The target is a universal stress protein family member from Oxalobacteraceae: MIVALTGMDGNRDVSDLAEELALLRVAAGNRVLLVCPDPGAYDPQLYDDLVVDASRPVDCGASPADAALARAGVIVALLRREELERPNHAPLLERLREAQRANPGARVLVTVAHGSEPLSAHQTGCVLVFVAQLPGARLADMLILDEQGAYHSHHSELEPAMYKTANVLCAPEVRHLYREVFNR

The starting design is a 90-residue helical minibinder: SKYTLIRWLLKMGKQIVERISEEEFLRMAEEEGLDPETAEELYRLLAAALASGEDDDEPYEDFVEYLEGLSEEDKRKFIRLRRALFRRAR

A model of the two together, with the target as the first chain:
């Protein structure tokens, strides 16, 4: 499956999330390619999954990885807490709407990197307004995590040694998102 | 398989060691709030795992086991450190 991750320009958390999802998918026993924003040549037939880092640098126009949005089975849009009250999500919304038009079969998940503190009611409202502007998009359960984000994920598909690796290398909230992306 | 995961992690870890001195690793760990003894042990275990390569997973399992024994607070500090290290390796 192709999973593409994107966010606002300059959001470095997108790359971290892509790496962690790819790591969890490898730990589940799959052949995974993590595709950087400016990829070299690769043979997609060698892999069970492509996890595409479609992050955008601050000064970048079109990213080569944006093309993956049109081919992805799942698009993950990651916002940061400090971005939620900013007035200008329009460029990201336009890229996601264009991807939805070109790729109507894609599941669009919106999530937030909020750290250890829960979102305020106002910040939650901002997220819901963002999601409402994307027809058929869903808010991922990970971003509404409070105490649930601190517990272990149940990955019955993982081997015991790889289960330990997943628990120490990836945040609990990312393990939650993994299930929404790969297991539905 | 676990060998695929180990090979994937060795590639990333090797880029870290090539770009980040022990002194800088310890400084980055301190910035995330890990105490010096924990940071020194993490570096030692990482270096041992990288030195053993793909053929011996015992040093890698030792590294993971040490991490698993950390407090939940220290595990989250390590995850922030790992993200910072991977950003440097990119």
């Amino acid at each position: 499956m192709i999973v593409a991750l994107t966010g606002m320009d300059g959001n470095r958390d997108v790359s971290d999330l892509a790496e962690e999802l790819a790591l969890l998918r490898v730990a589940a026993g799959n052949r995974v390619l993590l595709v950087c924003p400016d990829p070299g040549a690769y043979d997609p037939q060698l892999y069970d999954d492509l996890v595409v880092d479609a992050s955008r640098p601050v000064d970048c126009g079109a990213s080569p990885a944006d093309a993956a949005l049109a081919r992805a089975g799942v698009i993950v849009a990651l916002l940061r807490r400090e971005e939620l009250e900013r007035p200008n999500h329009a460029p990201l919304l336009e890229r996601l709407r264009e991807a939805q038009r070109a790729n109507p079969g894609a599941r669009v998940l919106v999530t937030v990197a909020h750290g250890s503190e829960p979102l305020s009611a106002h910040q939650t409202g901002c997220v819901l307004v963002f999601v409402a502007q994307l027809p058929g998009a869903r808010l991922a359960d990970m971003l509404i995590l409070d105490e649930q984000g601190a517990y272990h994920s149940h990955h019955s598909e993982l081997e015991p040694a790889m289960y330990k690796t997943a628990n120490v290398l990836c945040a609990p909230e990312v393990r939650h998102l993994y299930r929404e992306v790969f297991n539905r | 398989s676990k060998y695929t995961l180990i090979r994937w992690l060795l590639k990333m870890g090797k880029q870290i060691v090539e770009r980040i001195s022990e002194e800088e690793f310890l400084r980055m760990a301190e910035e995330e709030g890990l105490d010096p003894e924990t940071a020194e042990e993490l570096y030692r275990l990482l270096a041992a795992a990288l030195a053993s390569g793909e053929d011996d997973d015992e040093p890698y399992e030792d590294f993971v086991e040490y991490l698993e024994g950390l407090s939940e607070e220290d595990k989250r500090k390590f995850i922030r450190l790992r993200r910072a290290l991977f950003r440097r390796a990119r």

The site has two kinds of surface. Target residues Leu23, Val26, Leu34, Val168 and Leu169 form a hydrophobic patch, covered mainly by binder helices 1 and 4. Beside it, the target's Asp13, Asp16, Glu19 and Glu20 form an acidic stripe facing binder helix 5. All structures and outcomes here are computed, and none has been measured.

What happens with L5M in helix 1 and Y60F in helix 4? Predicted binding is about the same, and the start remains the running best. Met5 covers the target's Val26, Ala27 and Thr165 as leucine does. Phe60, lacking a hydroxyl, gives up tyrosine's hydrogen bond and packing with Thr165, which suggests that this contact is dispensable.

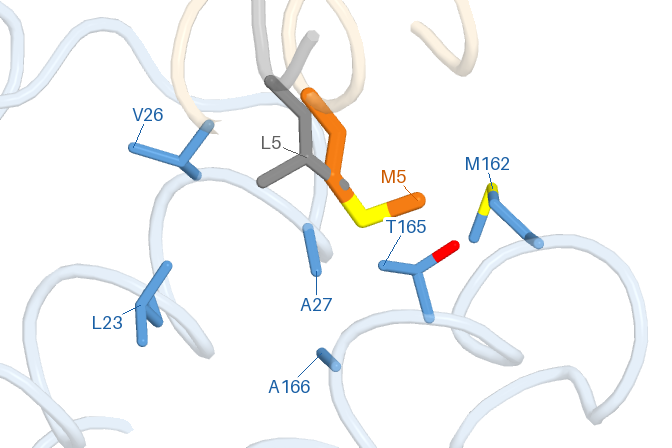
L5M is shown near target Val26, Ala27 and Thr165, with the old side chain gray, the new one orange and target residues blue. Throughout, dashed lines are the polar contacts of just the one model drawn; the discussion ignores those that don't recur across predictions.

How does the binder fare with K2L in helix 1 and F86D in helix 5? It scores far below the start and cannot be placed reliably on the target. Beforehand, Lys2 only grazes target Met162, while Phe86 rests against target Glu19. An aspartate facing that glutamate would plausibly be repelled, though this step does not separate the two mutations.

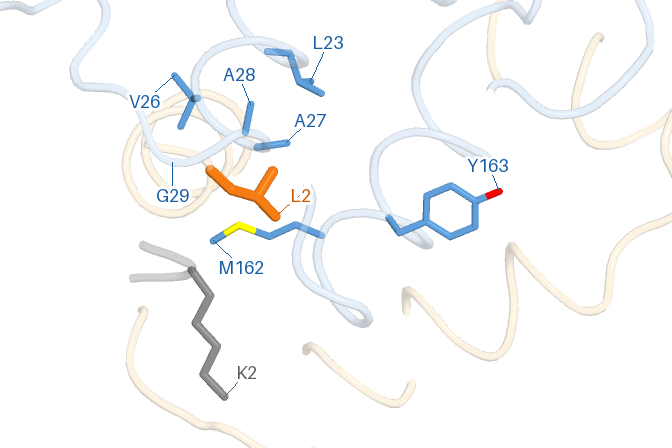
K2L is laid onto the earlier pose, near target Val26, Ala27 and Met162.

What if Y60F is paired with its helix 4 neighbour V64I? The modelled interface improves, and this becomes the running best. Phe60 again lets go of target Thr165, while the larger Ile64 keeps target Lys164 and trades Thr165 for Val168. Elsewhere, binder Ile79 gains packing against target Cys170 and Ala171, and binder Arg76 loses its salt bridge to target Glu173. Better hydrophobic packing by Ile64 is a reasonable explanation, but V64I is never tried alone.

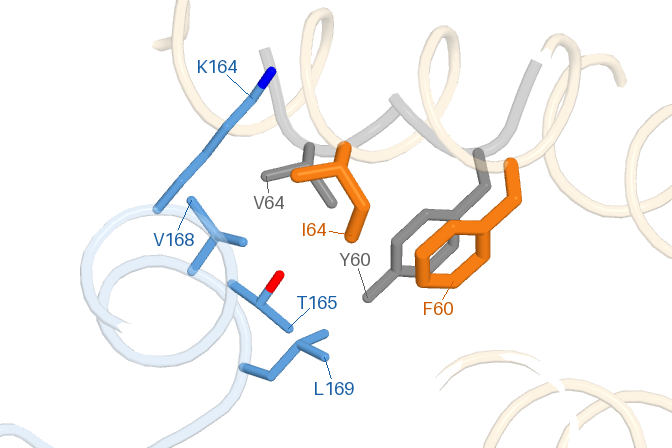
V64I and Y60F appear beside target Lys164, Thr165, Val168 and Leu169.

What does I79R do in helix 5? It scores level with the running best and is not kept. Arginine retains isoleucine's contacts, adds target Leu169 and hydrogen-bonds to the backbone of target Asn167 and Val168. Binder Arg87 also gains packing against target Asp16, but Ile64 loses Val168, so gains and losses may cancel.

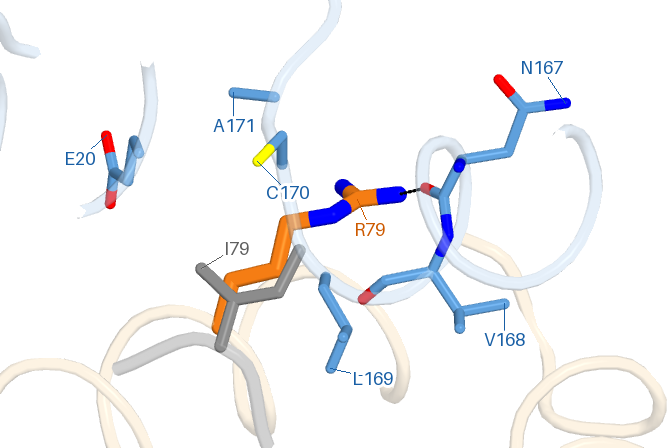
I79R is shown with target Glu20 and the stretch from Asn167 to Ala171.

What comes of adding a hydroxyl in helix 5 with F86Y? Predicted binding is weaker. Either ring lies against target Glu19, and the hydroxyl gains no hydrogen bond, while nearby binder Arg82 loses its packing with target Leu169. A polar group without a partner may account for part of the cost.

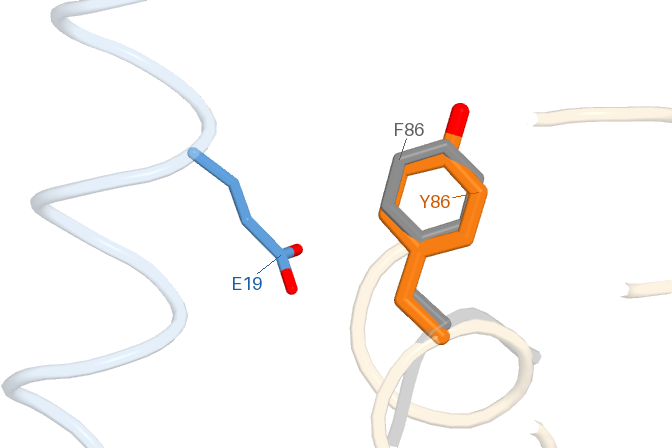
F86Y is shown next to target Glu19.

And if I79R comes with S52A in helix 3? This variant is expected to be a stronger binder, and both mutations carry forward. Arg79 again bonds to the backbone of target Asn167 and Val168, where a helix end offers carbonyls suited to arginine, although it also approaches the target's positive Arg175. Binder position 52 makes no lasting target contact as serine or alanine. Since I79R alone is neutral, S52A appears to matter in this pairing, perhaps by stabilizing its helix, but its contacts offer no explanation.

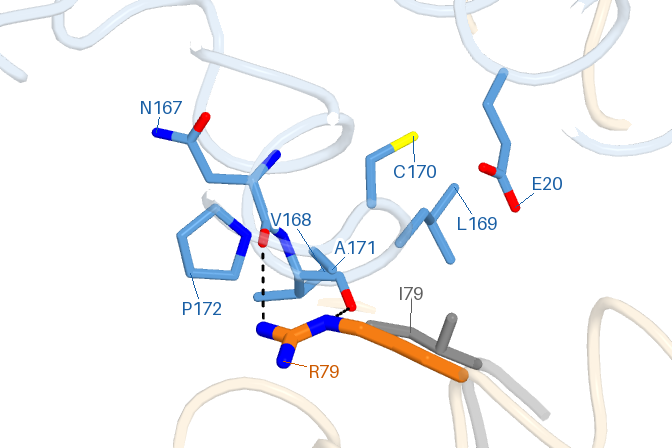
I79R appears with target Glu20 and residues Asn167 through Pro172.

What follows from W8M in helix 1 together with R79E? The design scores far below the running best, with no dependable binding arrangement. Methionine replaces a broad ring lying on target Leu23 and Val26, and a glutamate side chain cannot donate arginine's hydrogen bonds to the target backbone. Either loss, or both, could be responsible.

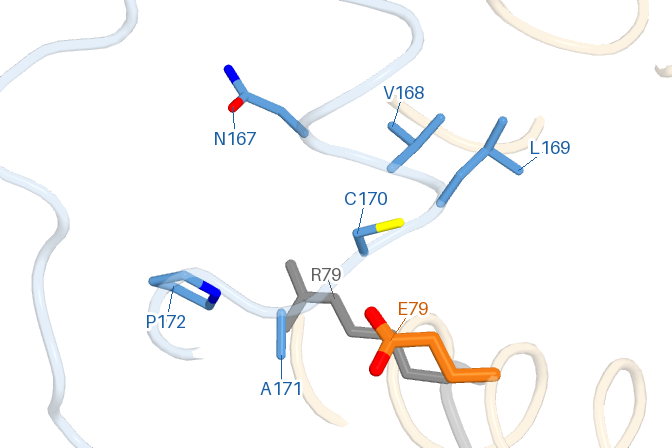
R79E is shown against target residues Asn167 through Pro172.

How about exchanging a ring for a positive charge with F86R? Predicted binding is stronger, making this the running best. Where phenylalanine only leans on target Glu19, arginine forms a salt bridge with it. Helix 1 also gains contacts with target Met162, Val26 and Leu34, while binder Arg82 loses its hold on Leu169. Charge pairing is the likely reason, consistent with the poorer results for tyrosine and the aspartate-containing variant.

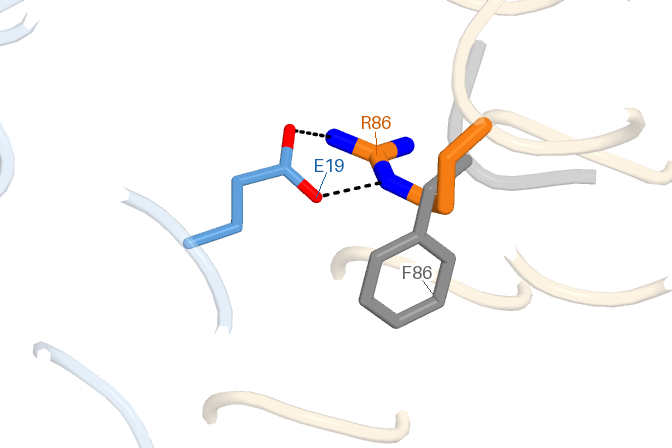
F86R is drawn beside target Glu19.

Does shortening a helix 3 side chain with L50V make a difference? The modelled interface is essentially unchanged, and the running best stands. Neither leucine nor valine keeps any contact with the target, and the binder seems to tolerate both.

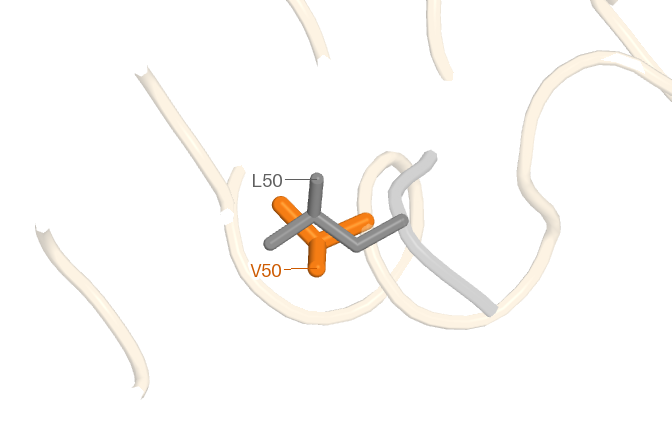
L50V is shown with no target residue close enough to draw.

What is the effect of placing a ring in helix 1 with M12F? The modelled interface deteriorates sharply. Met12 lies against target Glu19, whereas Phe12 reaches target Leu34. Meanwhile binder Thr4, Leu5 and Phe78 lose their packing with target Val26, Ala27 and Leu169, respectively. Despite a new hydrogen bond from binder Arg90 to target Ser15, the rigid ring seems to unsettle a fit that flexible methionine allows.

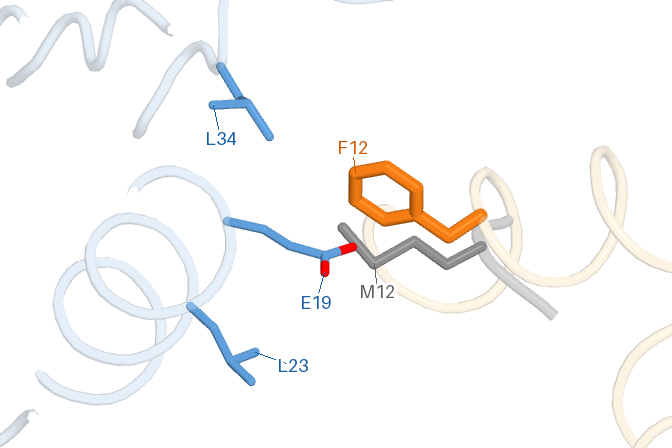
M12F appears among target Glu19, Leu23 and Leu34.

What about trimming the same helix with L9A? Predicted binding is far weaker. Leu9 spans target Leu23 and Leu169, while alanine only brushes Leu169. Binder Leu5, Met12 and Phe78 lose contacts too, and new ones from Arg82 and Arg86 do not compensate. The small side chain probably leaves a gap in the hydrophobic centre.

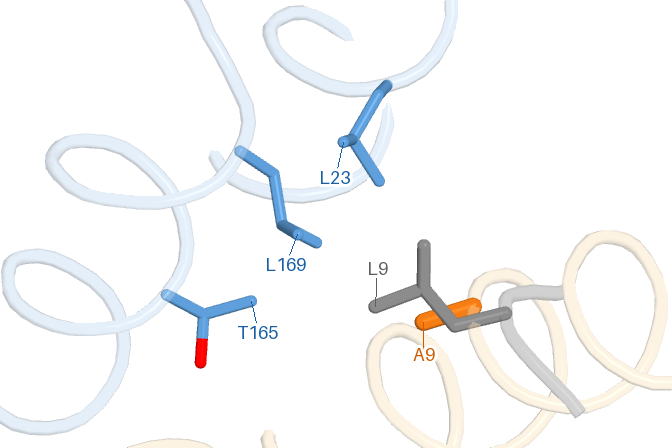
L9A is shown with target Leu23, Thr165 and Leu169.

Where do W8F in helix 1 and R87Y in helix 5 lead? The result is expected to be a much weaker binder, and its placement is uncertain. Trp8 covers target Ala22, Leu23, Val26, Val32 and Leu34, probably more than phenylalanine can reach. Arg87 forms salt bridges with target Asp13 and Asp16, which neutral tyrosine cannot make. The pair leaves each mutation's share unresolved.

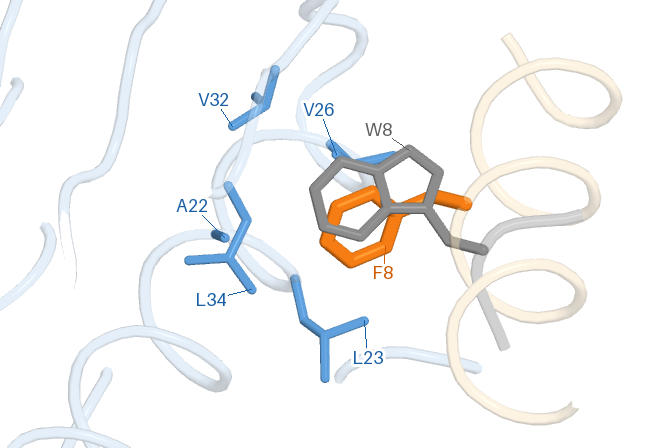
W8F is drawn with target Ala22, Leu23, Val26, Val32 and Leu34.

What does R87I do by itself? It scores far below the running best. Isoleucine makes no stable target contact, giving up both aspartate salt bridges and a backbone hydrogen bond with target Arg12. Binder Thr4, Trp8 and Phe78 also lose some packing, although Trp8 and Arg82 find new polar partners. A long, positive side chain therefore seems important here, even close to Arg12.

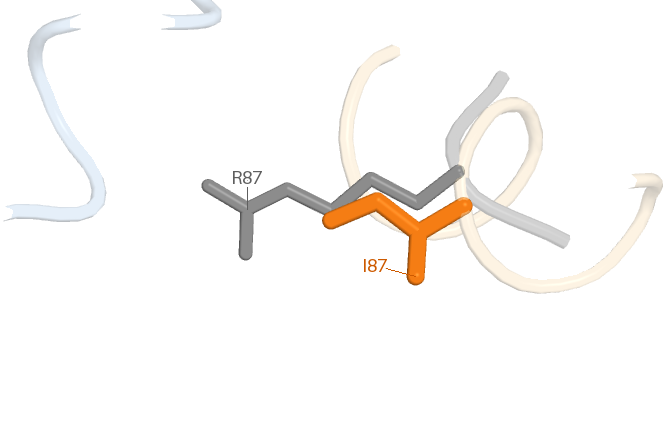
R87I is shown with the old binder laid onto the new pose and no target residue near enough to draw.

How does the design respond to L67Q in helix 4 and R80S in helix 5? Predicted binding is much weaker, and no convincing complex emerges. Leu67 sits against target Val168, whereas Arg80 has no regular target partner. Putting polar glutamine on a hydrophobic contact is the likelier cause, though serine could also weaken helix 5.

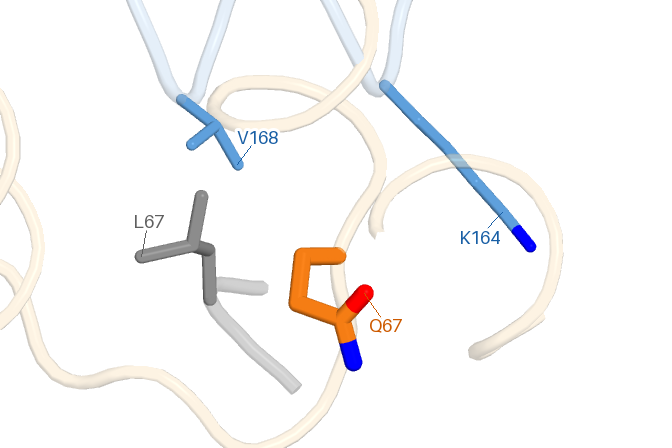
L67Q is laid onto the earlier pose, beside target Lys164 and Val168.

What happens when R76E and R86E reverse two charges on helix 5? The variant scores far below the running best and has no trustworthy pose. Arg76 had been resting against target Glu147 and Arg86 pairing with target Glu19. Both new glutamates would face acids, so repulsion is plausible at either position.

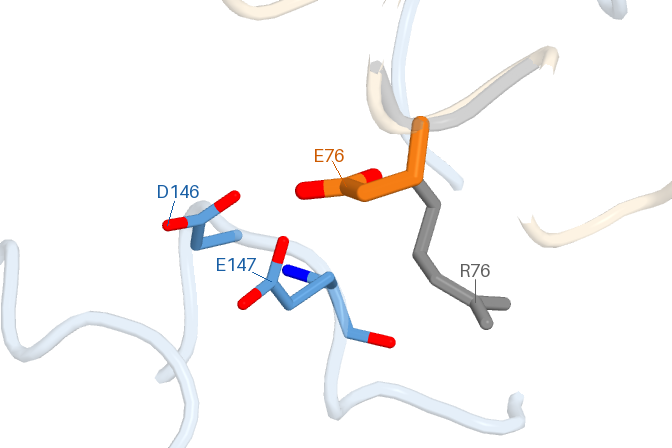
R76E is laid onto the earlier pose, near target Asp146 and Glu147.

The best design overall carries S52A, Y60F, V64I, I79R and F86R, and scores far above the start with a confidently modelled interface: SKYTLIRWLLKMGKQIVERISEEEFLRMAEEEGLDPETAEELYRLLAAALAAGEDDDEPFEDFIEYLEGLSEEDKRKFRRLRRALRRRAR

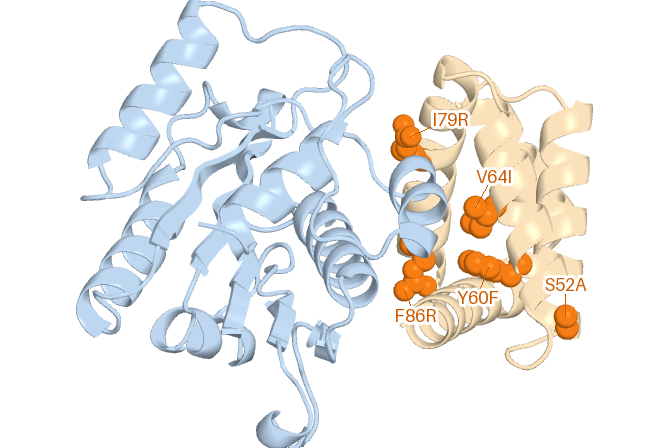
The final complex shows the target in pale blue and the binder in pale orange, with side chains that differ from the start as orange spheres.

Against this target, the predictions favor closely fitted hydrophobic side chains over the patch: a broad ring at binder position 8, leucines at 9 and 67, flexible methionine at 12 and isoleucine at 64, supported by Leu5 and Phe78. Single mutations back the choices at 9 and 12, while those at 8, 64 and 67 rest on paired changes. Along the acidic stripe, the predictions favor arginines, most clearly at binder positions 86 and 87, with Arg82, Arg83 and Arg90 adding salt bridges. Arg79 reaches the target backbone, but comes with a gain only alongside Ala52. The modelled results argue against acids on the contact face of helix 5, against shrinking the central hydrophobic residues or making them polar, and against a bulky ring at position 12.